# Fitting a minibinder to a SpoVT-AbrB domain protein

A lone tyrosine is the only aromatic residue at the site considered here, on a SpoVT-AbrB domain-containing protein from Thermoprotei. It lies in a helix rich in charged side chains, beside a β-strand with several hydrophobic ones.

Target sequence: MDGQELRQRRGAPGYRVTKLPYRVRVYLNNQVLIPANLVRVLGISGLKYAVITVSYNGILITVKGVKLLRTRHTDSRQFTIPREVREAYGIRPGDEIEIIDIKPFRLS

Starting minibinder, 72 residues: EAAKLLAFYRRVRDPEIRRIIRRILRLNVRRVTFSNADADALRLSVDVESTTRPGTSVSARWPVPRSDIRGQ

Co-folded model of the target and the binder:
Amino acid sequence: MDGQELRQRRGAPGYRVTKLPYRVRVYLNNQVLIPANLVRVLGISGLKYAVITVSYNGILITVKGVKLLRTRHTDSRQFTIPREVREAYGIRPGDEIEIIDIKPFRLS
Amino acid sequence: EAAKLLAFYRRVRDPEIRRIIRRILRLNVRRVTFSNADADALRLSVDVESTTRPGTSVSARWPVPRSDIRGQ
């Protein structure tokens, strides 16, 4: 009795975005989407604030205290790349970044 | 701390790295640290404090090849 179907899969890599790093383009409003599947796999659906590390042009940038914004009708999240990061590193809408890590943010 | 970064900027040859440092120098720089990335590169780490969101800070680190730094 077992019926476990083995899951799988759709085969295309994009449909299996279940881990980091995750490559994504910056939206016109300087926001970055974290797809619902990735949110669920990372277990971050309950986080309001995060520590996010991105890679851009060979530079690893860690932002502490980034707010994870909810979308209206999906389980995805978005965050805005802070102005200080955009000004310092030249990140503009349409650029591609890699999200390397997302962790809970807590003040200690 | 900004003075350390400015002194380093004067020694950097790579125009892209120079442009990044100039932009960082306009921000509220809280800490600048240099360490070894490996025998051929220095790691630059810069922390900037946000003025718009309490508790938010940004740190970045990247290797700078020693060949891009004068006086070494």
């Amino acid at each position: 009795m077992d019926g476990q179907e083995l899951r799988q899969r759709r085969g295309a890599p994009g449909y299996r975005v279940t881990k980091l790093p995750y490559r994504v383009r910056v939206y016109l409003n300087n926001q970055v989407l974290i797809p619902a599947n990735l949110v669920r796999v990372l277990g971050i659906s309950g986080l309001k604030y995060a520590v996010i590390t991105v890679s851009y042009n060979g530079i690893l940038i860690t932002v502490k205290g980034v707010k994870l914004l909810r979308t209206r009708h999906t389980d995805s999240r978005q965050f805005t790349i802070p102005r200080e990061v955009r000004e310092a590193y030249g990140i503009r809408p349409g650029d591609e970044i890699e999200i390397i890590d997302i962790k809970p943010f807590r003040l200690s | 701390e900004a003075a350390k970064l400015l002194a380093f900027y004067r020694r950097v040859r790579d125009p892209e790295i120079r442009r990044i440092i100039r932009r960082i120098l306009r921000l509220n720089v809280r800490r600048v640290t240099f360490s070894n990335a490996d025998a051929d590169a220095l790691r630059l780490s810069v922390d900037v404090e946000s003025t718009t969101r309490p508790g938010t800070s940004v740190s970045a680190r990247w290797p700078v090849p020693r060949s891009d730094i004068r006086g070494q």

Nothing here rests on binding measurements: every structure and outcome is predicted. Each design adds a mutation to the best binder so far, called the reference, and is compared with it.

## 1. R61L

Replacing Arg61 with leucine in the binder's third strand gives a design that ranks worse than the start. Neither sequence can be placed reliably on the target, so no contacts explain the difference. The start remains the reference.

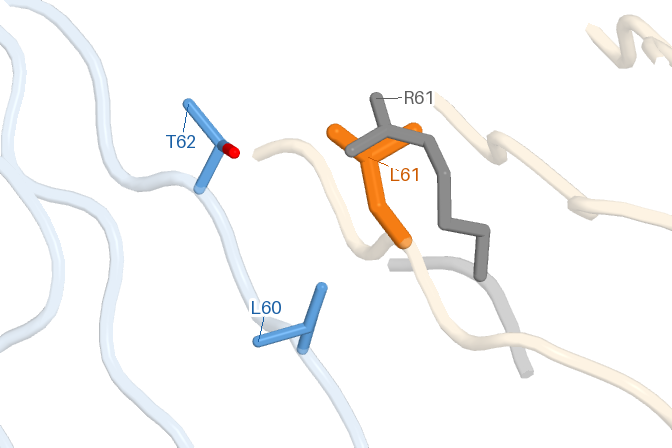
R61L near Leu60 and Thr62, with the old side chain in gray, the new one in orange and the target's residues in blue. These views use one predicted model apiece and draw its polar contacts as dashes; a bond that most other predictions lack is treated as absent in the text.

## 2. T56V

T56V puts valine in the binder loop leading into the third strand, and predicted affinity increases greatly. The binder now adopts a well-defined position, although Val56 itself only grazes the target's Lys64 and Gly65. Exchanging threonine's hydroxyl for a methyl may favor a loop shape suited to docking, since such light contact hardly explains the gain. This design becomes the reference.

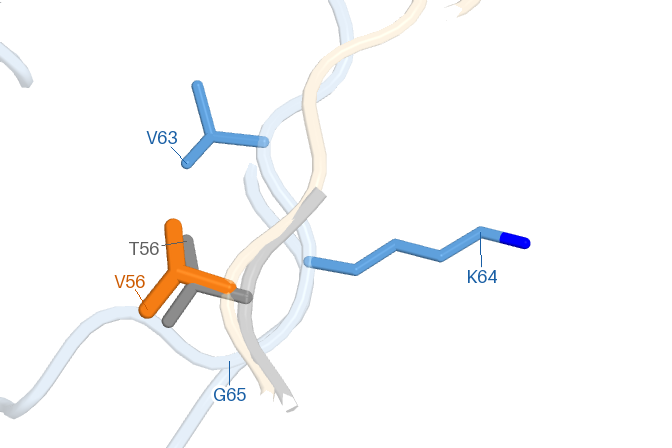
T56V beside the target's Val63, Lys64 and Gly65.

## 3. L27H

With histidine replacing Leu27 in a binder loop, computed binding goes down sharply. Leu27 rests against the target's Glu84, whereas the mutant has no dependable docking position. Leucine probably fits the nonpolar stem of the glutamate better than a rigid, polar ring does.

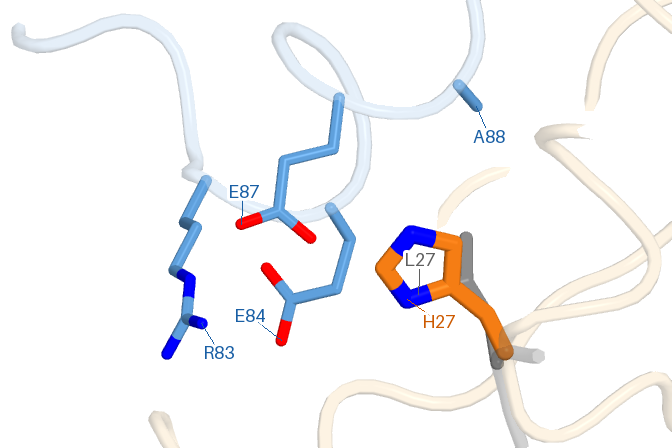
L27H with the target's Arg83, Glu84, Glu87 and Ala88.

## 4. S57L

S57L, in the binder's third strand, ranks far worse. Ser57 forms a backbone hydrogen bond with the backbone of the target's Lys64. Leucine keeps that bond and adds packing against the lysine, so the contacts leave the loss unexplained. Extra contact need not make a better design.

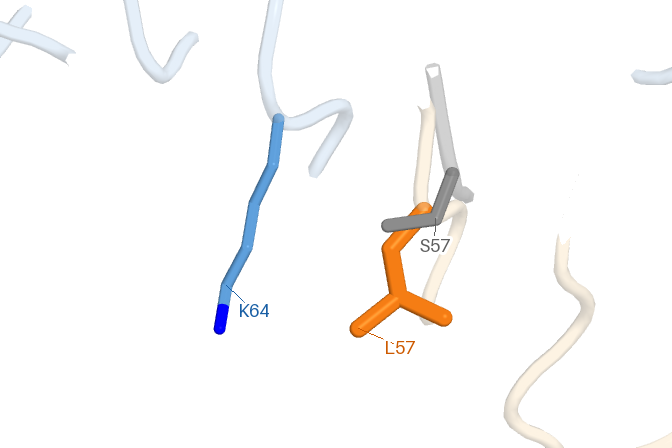
S57L next to the target's Lys64.

## 5. S59M

Predicted affinity decreases steeply when methionine replaces Ser59 in the same strand. The serine pairs with the target's Thr62 through their backbones, but with methionine the binder's placement becomes uncertain. Methionine could in principle make the same bond, and the cause is unclear.

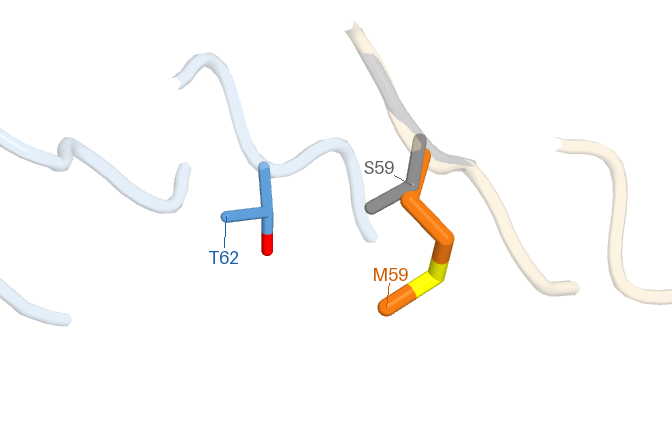
S59M alongside the target's Thr62.

## 6. R23V

R23V shortens a side chain in the binder's second helix, and the design ranks far worse. Arg23 lies against the target's Glu87 and Ala88; with valine, no convincing complex emerges. Lost reach and lost positive charge near the glutamate may both contribute, as may valine's weak preference for helices.

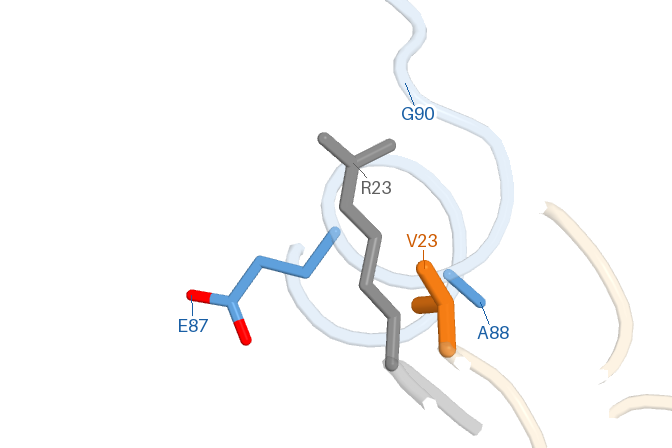
R23V near the target's Glu87, Ala88 and Gly90.

## 7. T52S

Computed binding goes up with T52S, in the loop before the binder's third strand. Thr52 has no persistent contact with the target, whereas Ser52 hydrogen-bonds to the target's Glu84 through both backbone and side chain. Removing the methyl plausibly lets the hydroxyl and backbone approach the carboxylate together. The new reference carries T52S and T56V.

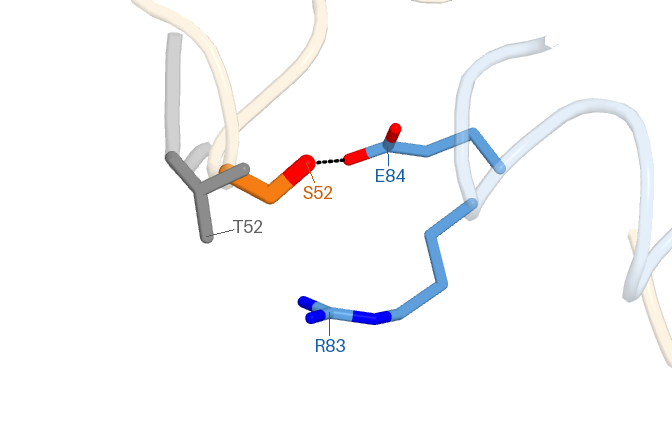
T52S with the target's Arg83 and Glu84.

## 8. R53Q

R53Q changes the next loop residue to glutamine and ranks better. Arg53 only brushes the target's Thr80, while Gln53 hydrogen-bonds to that residue's backbone and sits against Pro82.

Its neighbors gain contacts too. Binder Thr51 adds a hydrogen bond to the target's Glu84, and binder Ser52 now leans on the target's Arg83 and bonds to its backbone. A shorter, neutral amide may let the whole loop settle near that positive arginine. R53Q joins the reference.

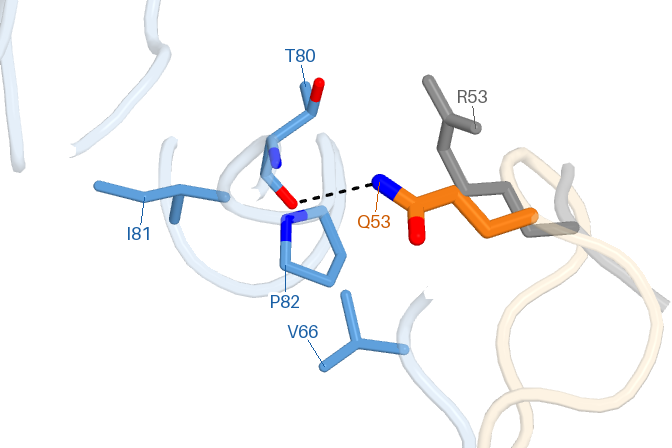
R53Q among the target's Val66, Thr80, Ile81 and Pro82.

## 9. I24V

Trimming Ile24 to valine in the binder's second helix leaves predicted affinity about the same. Both side chains touch the target's Tyr89. Binder Arg23 loses contact with target Glu87, and binder Ala60 with target Ile61, at no evident cost. The smaller hydrophobic residue seems sufficient, but the reference keeps Ile24.

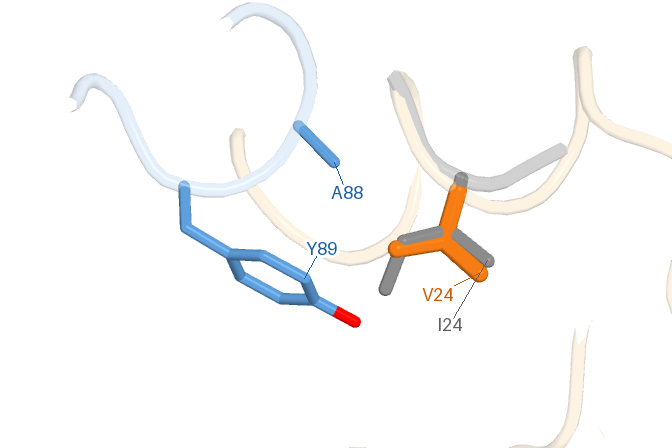
I24V beside the target's Ala88 and Tyr89.

## 10. T51E

T51E introduces glutamate into the binder's loop and ranks about level with the reference. Thr51 bonds to the target's Glu84 through backbone and side chain, and Glu51 retains only the backbone bond. This suggests that the hydroxyl here is dispensable. The mutation is not kept.

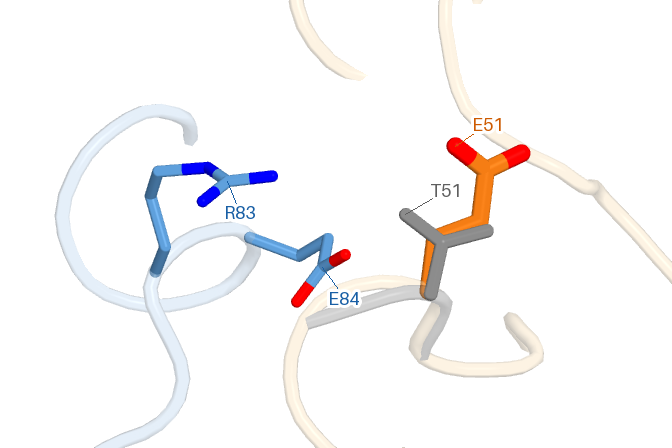
T51E near the target's Arg83 and Glu84.

## 11. S59R

Computed binding holds steady when arginine replaces Ser59 in the binder's third strand. The backbone bond to the target's Thr62 survives, although the new positive charge lies near Lys64 and packing against the target's Leu60, Ile61 and Glu87 is lost. Since arginine is tolerated, length alone cannot explain the methionine result. The reference retains serine.

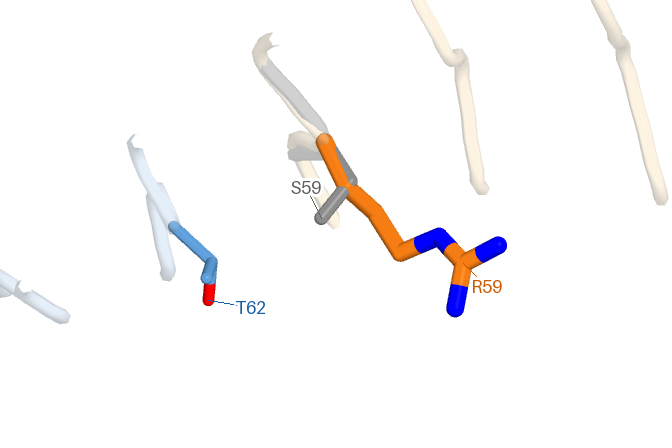
S59R next to the target's Thr62.

## 12. W62Q

W62Q removes a large aromatic ring from the same strand, with little change in predicted affinity. Trp62 touches the target's Ile59 and Tyr89, while glutamine reaches only Ile59. The binder also loses its packing against the target's Glu87 and Ile61. The ring appears nonessential, though the reference keeps it.

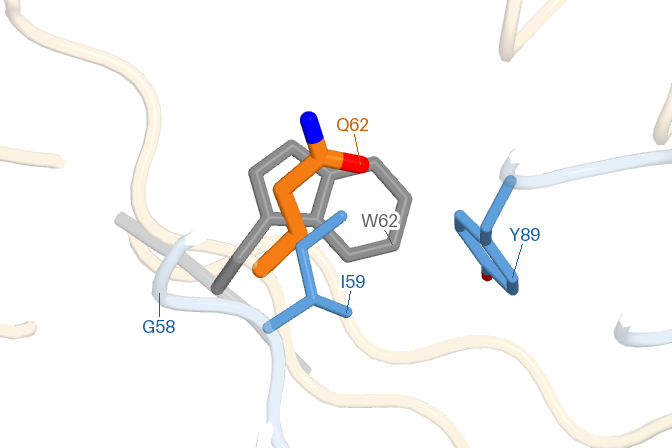
W62Q with the target's Gly58, Ile59 and Tyr89.

## 13. S52A

S52A removes the hydroxyl from the binder's loop serine, and the design ranks worse. Ser52 hydrogen-bonds to the target's Arg83 and Glu84, which alanine merely skims. Binder Gln53 also loses its hold on the target's Thr80 and Pro82, suggesting that the hydroxyl helps position this stretch of loop.

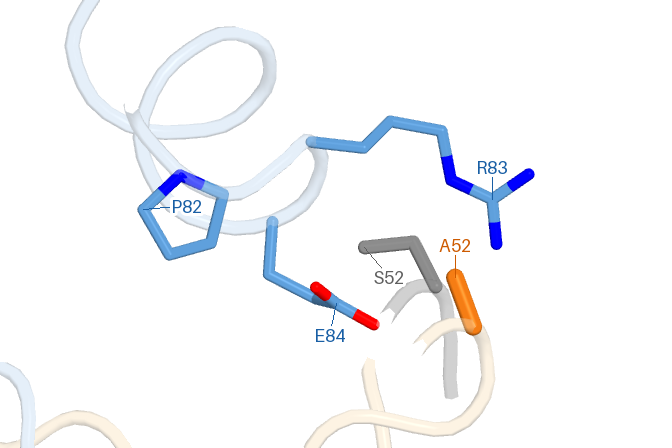
S52A near the target's Pro82, Arg83 and Glu84.

## 14. S52E

With glutamate at the same position, computed binding goes down. Glu52 stays against the target's Arg83 and forms a salt bridge with it, but serine's hydrogen bonds disappear. So do the side-chain bonds from binder Thr51 and Gln53 to target Glu84 and Thr80, respectively. The salt bridge apparently cannot replace this network, and Ser52 stays.

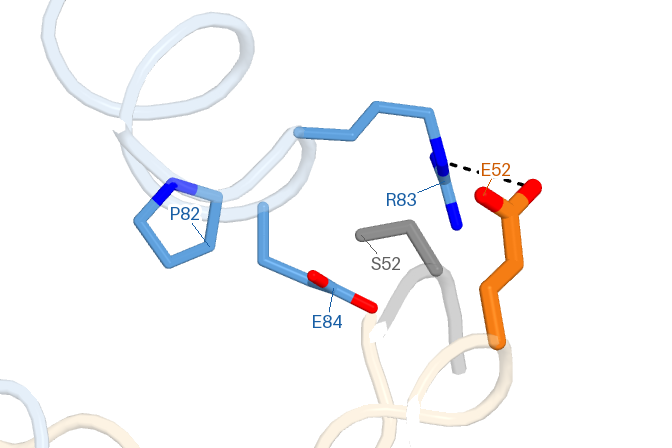
S52E beside the target's Pro82, Arg83 and Glu84.

## 15. R61N

R61N, in the binder's third strand, ranks about the same. Asparagine preserves the backbone pairing with the target's Leu60 but gives up arginine's packing against it. Packing against the target's Arg83 and Glu87 also lapses. The backbone bond may matter more here than the side-chain contact. The reference is unchanged.

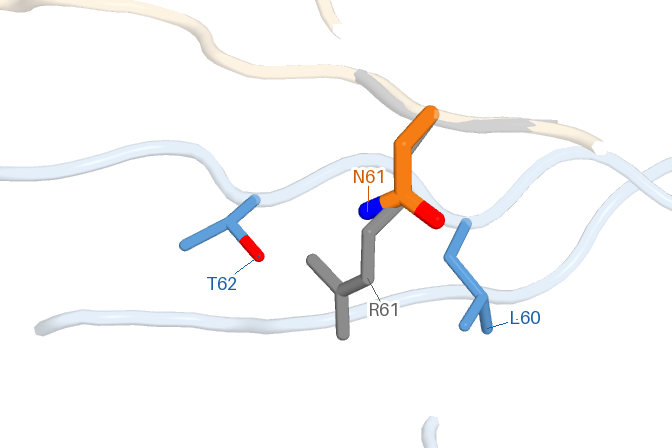
R61N alongside the target's Leu60 and Thr62.

## 16. R23L

Predicted affinity decreases when leucine replaces Arg23 in the binder's second helix. Leucine still meets the target's Ala88 but no longer reaches Glu87. Other designs lose that packing harmlessly, so the missing positive charge, common to leucine and valine, is a likelier cause.

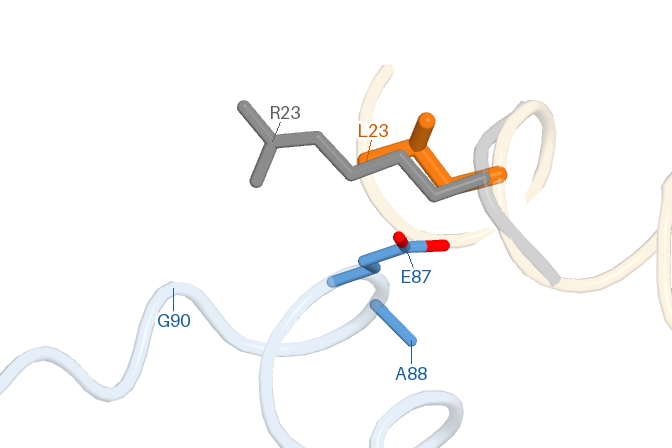
R23L with the target's Glu87, Ala88 and Gly90.

## 17. I20F

I20F places phenylalanine in the same helix, and computed binding goes down markedly. Ile20 rests on the target's Tyr89. Phe20 touches both Tyr89 and Ile59, while binder Arg23 loses contact with target Glu87. These changes do not account for so large a drop, though the bulky ring may disturb how the helix sits.

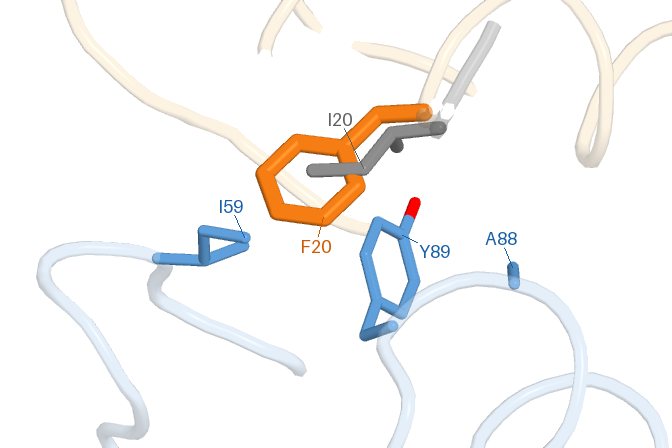
I20F among the target's Ile59, Ala88 and Tyr89.

## What the target favors

The best binder is design 8, which carries T52S, R53Q and T56V. It ranks far better than the start and has a confidently predicted interface.

Final sequence: EAAKLLAFYRRVRDPEIRRIIRRILRLNVRRVTFSNADADALRLSVDVESTSQPGVSVSARWPVPRSDIRGQ

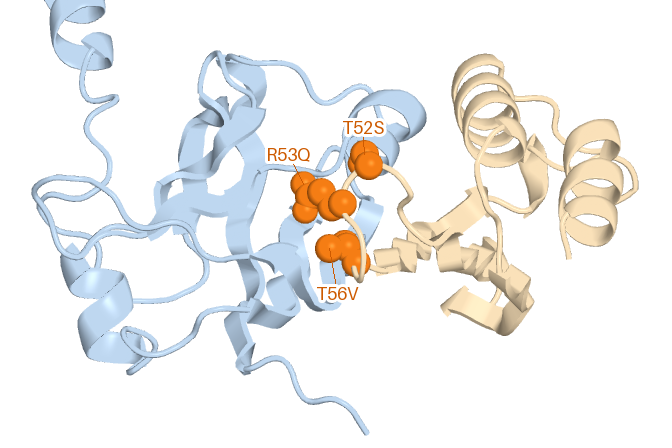
The final complex, with the target in pale blue, the binder in pale orange and the side chains changed from the start as orange spheres.

The predictions favor a binder loop, from Ser50 to Gln53, that offers hydrogen bonds to the target's Glu84 and the backbones of Thr80 and Arg83. Serine does better at binder position 52 than threonine, alanine or glutamate, and neutral glutamine outperforms arginine at 53. Valine is strongly preferred to threonine at 56, despite little direct contact.

Binder residues 57, 59 and 61 pair through their backbones with the target's Lys64, Thr62 and Leu60. Between them, binder Val58 meets target Val85, and binder Ala60 meets target Ile61 and Tyr89. The polar replacements tried at 59, 61 and 62 are tolerated, whereas leucine at 57 or 61 and methionine at 59, tested on earlier references, are disfavored.

Against the target's helix, the predictions favor aliphatic side chains at binder positions 20 and 24 for Tyr89, arginine at 23 near Glu87, and leucine at 27 beside Glu84. They argue against phenylalanine at 20, histidine at 27, and trading Arg23 for a shorter hydrophobic residue.